Nanobody design against a fungal stress-response A/B barrel protein

The target was a stress-response A/B barrel domain-containing protein from leotiomyceta, possibly one domain of a longer chain. Its site was a mostly helical surface with both charged and small hydrophobic side chains. The structures and binding effects described here were all computed by models, and none is an experimental finding.

Target sequence: MAPIERITMFKIPNEADRDRVLEQYKVLAKTATKDGKPYITTMAFGPTIPDPRNKGFNLAVKMTFASLDDMKYYDTECDAHKALKAVVGPVKEDIVSAYFESLV

Starting nanobody: QVQLQESGGGLVQAGSSLRLACAATGSVSGIYQMGWYRQAPGKQRGMVAIIYSDGVPVYADSVKGRFTISRDNAKNTVYLQMNSLKPEDTATYYCHAVQGGSSSSKDDIDVYWGQGTQVTVSS

Structure prediction before any mutation:
């Protein structure tokens, strides 16, 4: 099975709301499990460094999964992710998300 | 360290109400988020409701309009008023607290769980 990289960016205009979403990602990092075990291989997230090319996307998240199945579990089954979605959904203006196998 | 103690669970008929309470004790300064998660047999522990220190709540879709979370910061206590209970609400309810850190800080956070209180809703 090949590792899967996942990149997500959010546009969250209200900075206090963005801070709460970032806090919920810290909670997710400690609570996300599959069959009772941690399954997200690596995680990095934070506010974006200002740049016009961000196009207003002001929160970035990078995750690695051991397999496509684990990434799909994150998307549809992970209750820590459902909690994150409940926090971010009402406050996000936009989202971009992609996942891929690294060529290096 | 923070210790969380739940109370208020029980066995009730569908349509009834219950009120859960959870008190945080120990080193309680800097608790930014409190809330409730639940776990039914064969299911994952899922969020029911959380509330921030400024009183802003977040609810799971399955409980919106029926459950109300509130918080007494002076007592470091969170409450869950559960109205119009359904058999699907049957679960162990766990108090949850998040302490330390901020979004702009690299400081770590601590996540705490209570021991759980059983809520059983019979049809």
């Amino acid at each position: 099975m090949a590792p899967i990289e996942r990149i997500t960016m959010f546009k969250i205009p209200n900075e206090a709301d963005r801070d709460r979403v970032l806090e919920q990602y810290k909670v997710l990092a400690k609570t996300a499990t599959k069959d009772g075990k941690p399954y997200i291989t690596t995680m990095a997230f934070g506010p974006t460094i200002p740049d016009p090319r961000n196009k207003g996307f002001n929160l970035a998240v990078k995750m690695t999964f051991a397999s496509l199945d684990d990434m799909k579990y994150y998307d549809t089954e992970c209750d820590a992710h459902k909690a994150l979605k409940a926090v971010v959904g009402p406050v996000k203006e936009d989202i971009v998300s992609a996942y891929f196998e690294s060529l290096v | 360290q923070v210790q969380l103690q739940e109370s208020g669970g029980g066995l009730v008929q569908a349509g009834s109400s219950l009120r859960l309470a959870c008190a945080a004790t120990g080193s309680v300064s800097g608790i930014y988020q409190m809330g409730w998660y639940r776990q039914a047999p064969g299911k994952q522990r899922g969020m029911v409701a959380i509330i921030y220190s400024d009183g802003v709540p977040v609810y799971a879709d399955s409980v919106k309009g029926r459950f109300t979370i509130s918080r007494d910061n002076a007592k470091n206590t969170v409450y869950l008023q559960m109205n119009s209970l359904k058999p699907e609400d049957t679960a162990t309810y766990y108090c949850h607290a998040v302490q330390g850190g901020s979004s702009s800080s690299k400081d770590d956070i601590d996540v705490y769980w209570g021991q759980g209180t059983q809520v059983t809703v019979s049809s």

Numbering is sequential along each chain and follows no antibody scheme. The binder's CDR1 and CDR3 lay along the target helix containing Asp19 to Lys30. CDR2 reached the target's Arg20, Ala86 and Val87, and the framework met its Tyr73, Glu77, Asp79 and Ala83. Each mutant was made from the current lead, initially the starting nanobody, and compared with it.

The first mutant changed glycine 101 to aspartate and serine 103 to aspartate, both in CDR3. Gly101 had grazed the target's Lys26, and Ser103 had rested against its Asp19. The pair seemed to hurt predicted binding. Neither aspartate held a steady contact. Repulsion from the target's Asp19 and Glu23 may have contributed, as may the loss of a flexible glycine.

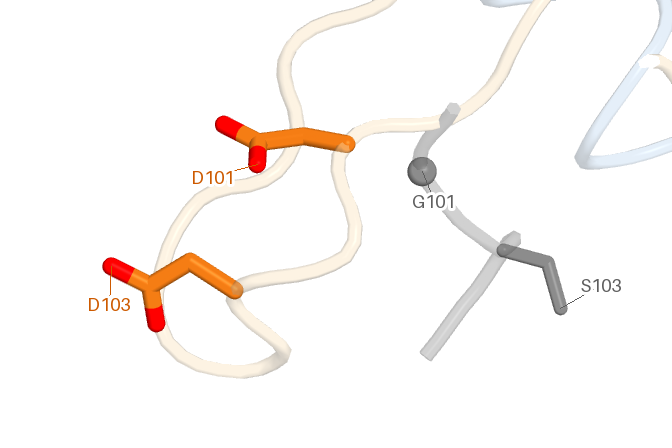
Aspartates 101 and 103, with the old binder laid onto the new pose and no target residue near enough to draw; close-ups show old side chains in gray, new ones in orange and target residues in blue. Each close-up shows one of several predicted models, with close polar atoms joined by dashes; the text counts only contacts that most of the models share.

In CDR1, the next change was glutamine 33 to asparagine, at a residue that hydrogen-bonded to the target's Gln24. The binder was expected to bind far less tightly. Asn33 only brushed the target's Glu23. It has the same amide on a chain one carbon shorter, probably too short to reach Gln24.

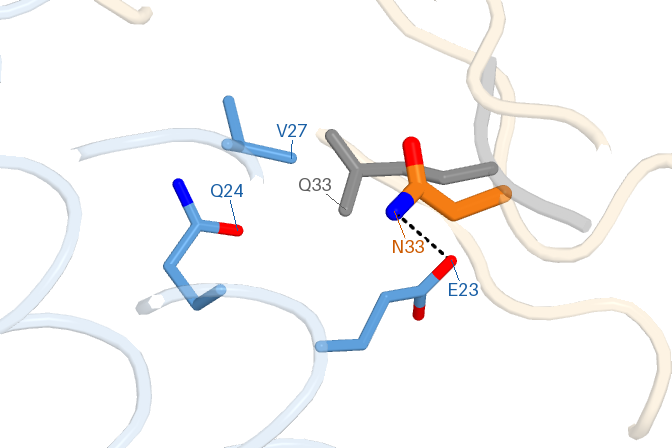
Glutamine 33 to asparagine, with target Glu23, Gln24 and Val27.

Tyrosine 59 to alanine in CDR2 was combined with serine 103 to valine. Tyr59 had made only glancing contact with the target's Ala86, and Ser103 had leaned on its Asp19. This mutant was predicted to track the current lead closely and was not kept. Ala59 still grazed Ala86, and Val103 added contact with the target's Leu22, while the binder's Val56 came off target Arg20. Small gains and losses may have cancelled.

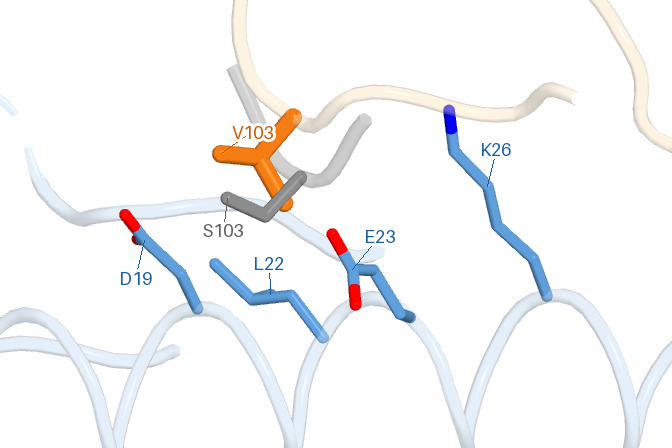
Serine 103 to valine, with target Asp19, Leu22, Glu23 and Lys26.

Another mutant changed isoleucine 109 to glutamine. This CDR3 residue had sat against the target's Lys26, Val27 and Lys30, with a backbone hydrogen bond to Lys30. When it was modeled, the complex was greatly destabilized, and no reliable binding pose emerged. Valine and the carbon stems of two lysines make a greasy patch, which a polar amide presumably suited poorly.

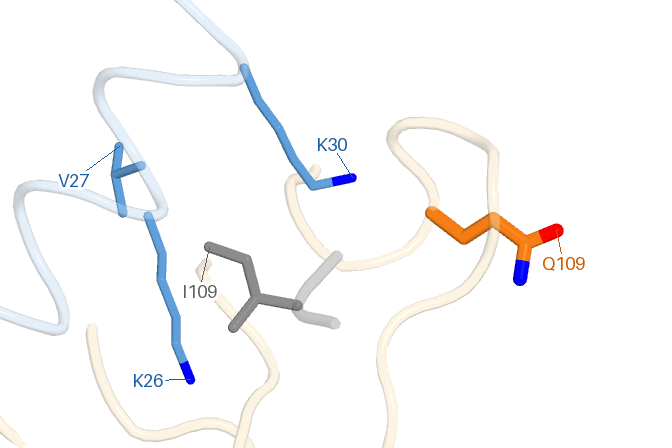
Isoleucine 109 to glutamine, with target Lys26, Val27 and Lys30.

Next door, aspartate 108 to glutamate altered a residue that formed a salt bridge with the target's Lys30. Predicted affinity was preserved, and the lead stayed as it was. Glu108 made the same bridge, suggesting that the flexible lysine could accommodate either length of acid.

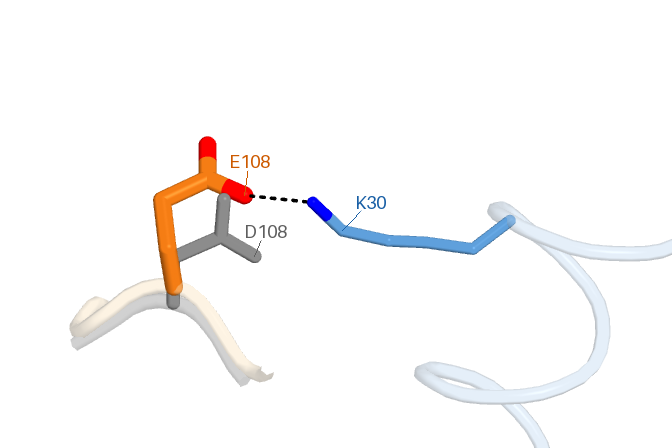
Aspartate 108 to glutamate, with target Lys30.

Tyrosine 52 to leucine in CDR2 came with serine 102 to tryptophan in CDR3. Tyr52 had lain against the target's Arg20, and the backbone of Ser102 had hydrogen-bonded to its Lys26. The affinity prediction was sharply down. The model could not place the binder with confidence. Losing the aromatic ring, crowding the loop, or both could have been responsible.

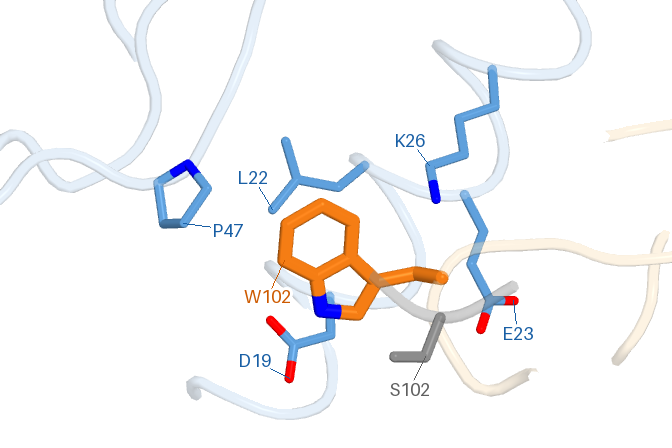
Serine 102 to tryptophan, with target Asp19, Leu22, Glu23, Lys26 and Pro47.

Serine 105 to threonine affected another CDR3 residue whose backbone bonded to the target's Lys26. The change seemed to do nothing to predicted binding and was left out. Thr105 kept the bond, which apparently tolerated an extra methyl group on the side chain.

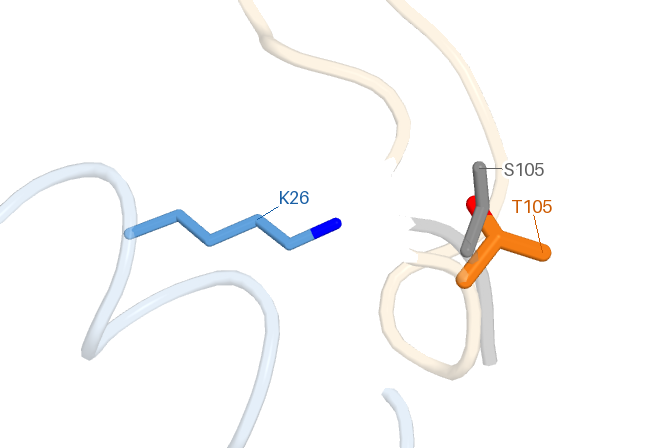
Serine 105 to threonine, with target Lys26.

Glycine 101 to aspartate returned, this time with lysine 106 to tryptophan. Gly101 had only skimmed the target's Lys26, and Lys106 had no steady partner. With both changes, the binder was expected to bind much less tightly. No dependable pose was found, so contacts could not explain the result, though either change might have disturbed the shape of CDR3.

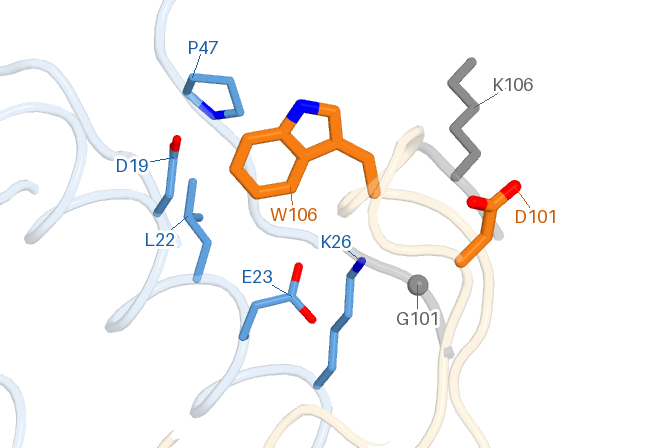
Lysine 106 to tryptophan and glycine 101 to aspartate, with target Asp19, Leu22, Glu23, Lys26 and Pro47.

A CDR1 mutant paired glycine 30 to serine with tyrosine 32 to tryptophan. Gly30 had made no lasting contact, while Tyr32 had rested on the target's Glu23. It was predicted to outbind the current lead and replaced it. Ser30 stayed clear of the target, but Trp32 covered both Glu23 and Val27. The binder's Tyr52 also gained a hydrogen bond to target Gln24, and its Ser103 met target Glu23. The larger ring reaching a hydrophobic residue was a plausible cause, although neither change was tested alone.

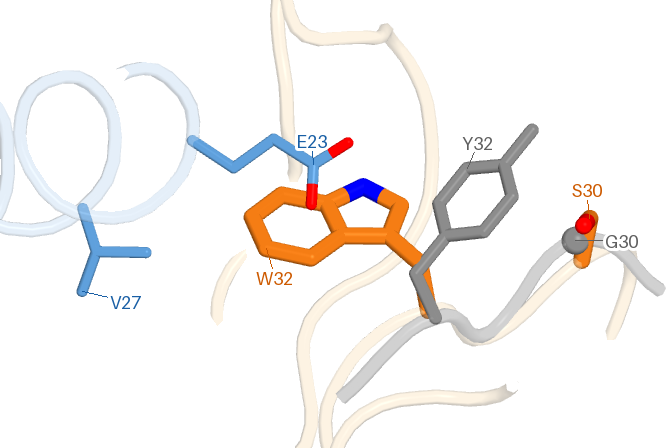
Tyrosine 32 to tryptophan and glycine 30 to serine, with target Glu23 and Val27.

Tyrosine 52 to aspartate then replaced the side chain that lay on the target's Arg20 and bonded to its Gln24. The modeled complex was destabilized. Asp52 formed a salt bridge with Arg20 but gave up the packing and the Gln24 bond. The binder's Asp54 already paired with that arginine, so a second acid probably offered less than the ring had.

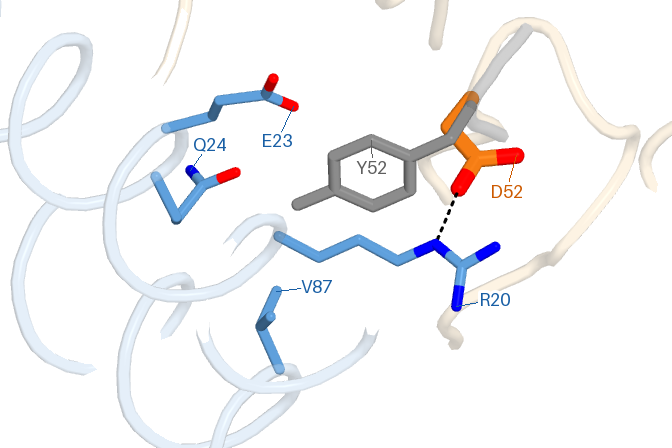
Tyrosine 52 to aspartate, with target Arg20, Glu23, Gln24 and Val87.

Tyrosine 59 to leucine was tried with isoleucine 109 to phenylalanine. Tyr59 had just grazed the target's Ala86, whereas Ile109 had nestled among its Lys26, Val27 and Lys30. Predicted affinity fell steeply. Leu59 grazed Ala86 as before. Phe109 kept both lysines but missed Val27, and the binder's Val111 and Gln44 lost their packing on target Lys30 and Asp79, respectively. A poorly fitting ring seemed the likelier cause, but the pairing left that uncertain.

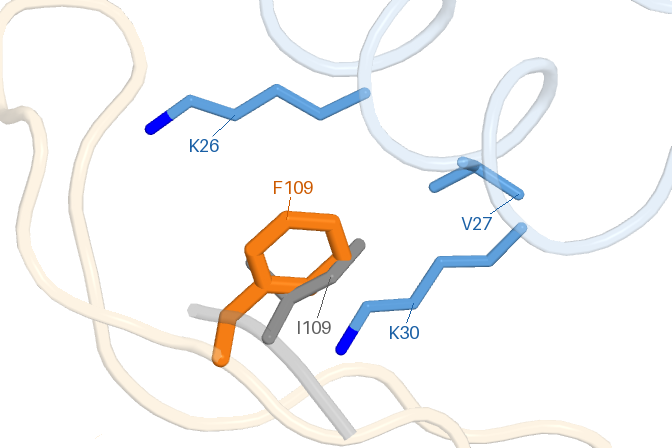
Isoleucine 109 to phenylalanine, with target Lys26, Val27 and Lys30.

Isoleucine 109 to arginine was a single change at the residue covering that same target patch. Affinity was computed to be far lower, and the model found no convincing pose. A positive charge between two target lysines would likely be repelled, besides covering Val27 poorly.

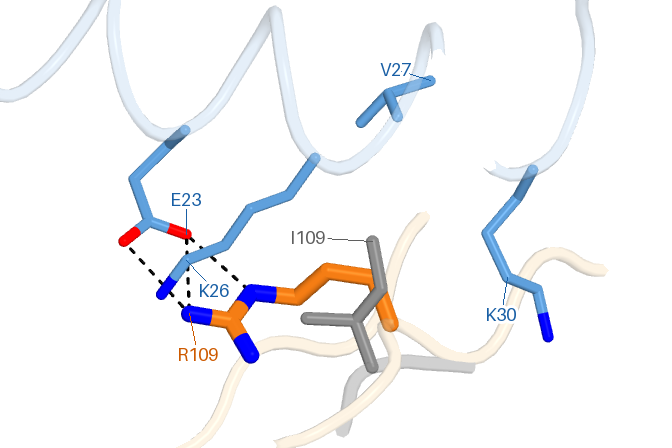
Isoleucine 109 to arginine, with target Glu23, Lys26, Val27 and Lys30.

Serine 102 to glycine removed the side chain from a residue that held the target's Lys26 through its backbone. The change seemed to help predicted binding, and this mutant became the current lead. Gly102 made the same bond, so its own contacts did not explain the gain. Glycine may have let the loop settle around the lysine with less strain.

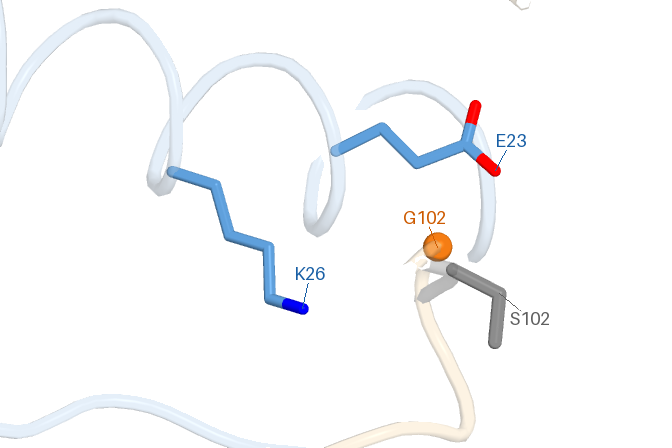
Serine 102 to glycine, with target Glu23 and Lys26.

Glycine 102 to leucine then put a bulky side chain on that backbone link to the target's Lys26. The binder was expected to bind far less tightly. The link survived, but the binder's Gln44 no longer packed against target Asp79, and its Tyr52 lost a hydrogen bond to the backbone of target Arg20. Bulk here perhaps shifted the whole binder, in keeping with a preference for the smallest residue.

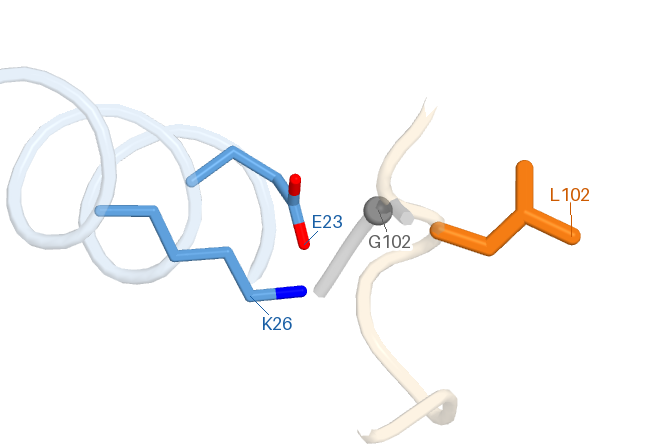
Glycine 102 to leucine, with target Glu23 and Lys26.

Isoleucine 109 to leucine moved one methyl branch in the side chain that touched the target's Lys26, Val27 and Lys30. The mutant was predicted to fall well short of the current lead. Leu109 touched both lysines and made a backbone bond to Lys30, but it missed Val27. Several other contacts went too, including the bond from the binder's Gly101 to target Lys26. The patch apparently needed isoleucine's shape as well as its hydrophobicity.

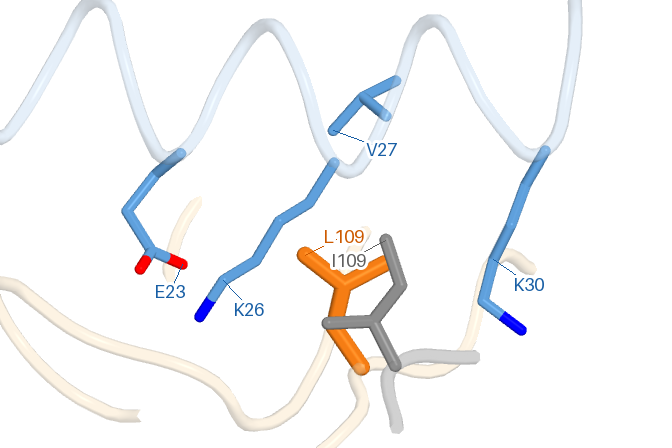
Isoleucine 109 to leucine, with target Glu23, Lys26, Val27 and Lys30.

Tyrosine 52 to tryptophan enlarged a ring that lay on the target's Arg20 and hydrogen-bonded to both that residue's backbone and Gln24. In the model the complex was stabilized, and the change was carried forward. Trp52 gave up those bonds but stayed on Arg20, reached the target's Val87 and bonded to its Glu23. The binder's Ser103 also gained a backbone bond to Glu23. The broad indole probably helped by spanning two target helices while still offering a hydrogen-bond donor.

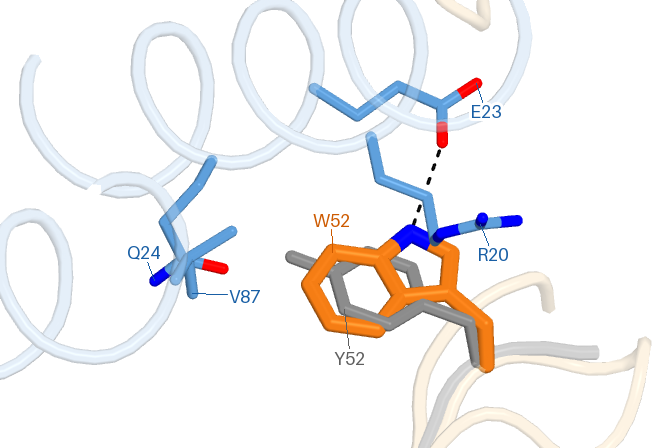
Tyrosine 52 to tryptophan, with target Arg20, Glu23, Gln24 and Val87.

Glycine 101 to serine altered a residue whose backbone by then bonded to the target's Lys26. Predicted affinity slipped. Ser101 had no steady contact, and the binder's Gly102 and Ser103 let go of target Lys26 and Leu22, respectively. The turn may have needed a backbone conformation that glycine adopts most easily, which would also fit both mutants carrying aspartate there.

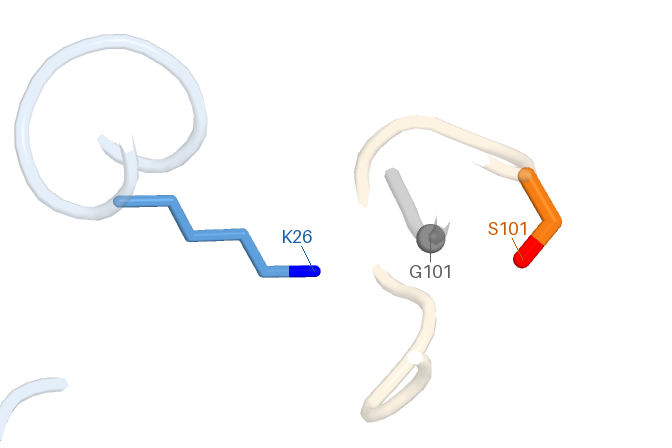
Glycine 101 to serine, with target Lys26.

In CDR3, valine 98 to tryptophan was joined by aspartate 108 to lysine. Val98 had sat on the target's Val27, and Asp108 had paired with its Lys30. The computed affinity dropped sharply. Trp98 bonded to the target's Glu23 and touched its Lys26, Val27 and Lys30, but Lys108 found no partner. The binder's Trp32 lost target Val27, and its Trp52 lost target Val87 and the bond to Glu23. Crowding by the new ring and the charge reversal could each have contributed.

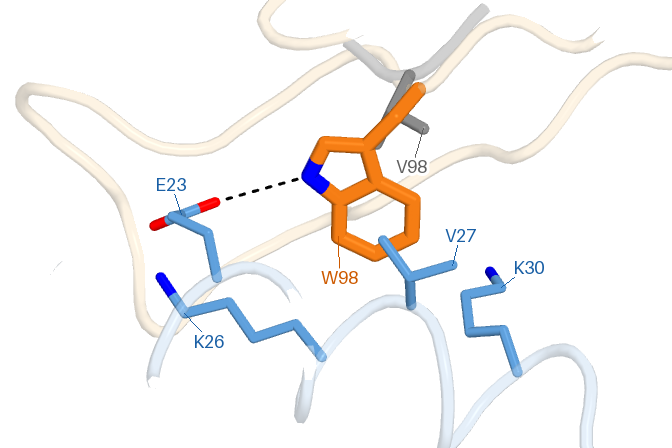
Valine 98 to tryptophan, with target Glu23, Lys26, Val27 and Lys30.

The best design carried glycine 30 to serine, tyrosine 32 to tryptophan, tyrosine 52 to tryptophan and serine 102 to glycine. It was predicted to bind far better than the starting nanobody, with a confidently modeled interface.

Final sequence: QVQLQESGGGLVQAGSSLRLACAATGSVSSIWQMGWYRQAPGKQRGMVAIIWSDGVPVYADSVKGRFTISRDNAKNTVYLQMNSLKPEDTATYYCHAVQGGGSSSKDDIDVYWGQGTQVTVSS

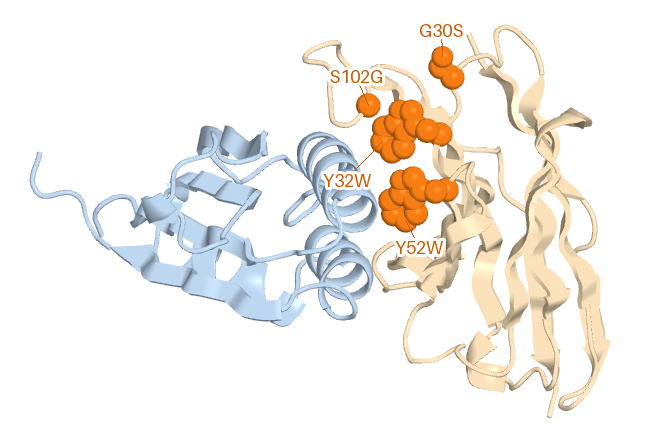
The final complex, with the target in pale blue, the binder in pale orange and the side chains that differ from the start as orange spheres.

Overall, the predictions favored a binder that covered the target's Val27 with Ile109, Val98 and Trp32, the last introduced together with Ser30. They also favored tryptophan at binder position 52, spanning target Arg20 and Val87, and glutamine at 33, long enough to reach target Gln24. CDR3 held target Lys26 through backbone bonds and did best with glycines at 101 and 102. Serine or threonine served at 105, and either acid at 108 paired with target Lys30. The binder's Gln44, Met47, Asp54, Val56, Val58, Asp107 and Val111 completed the interface but were never varied. The predictions argued against replacing Ile109, even with leucine, and against adding side chains at 101 or 102, shortening Gln33, or trading the ring at 52 for a charge.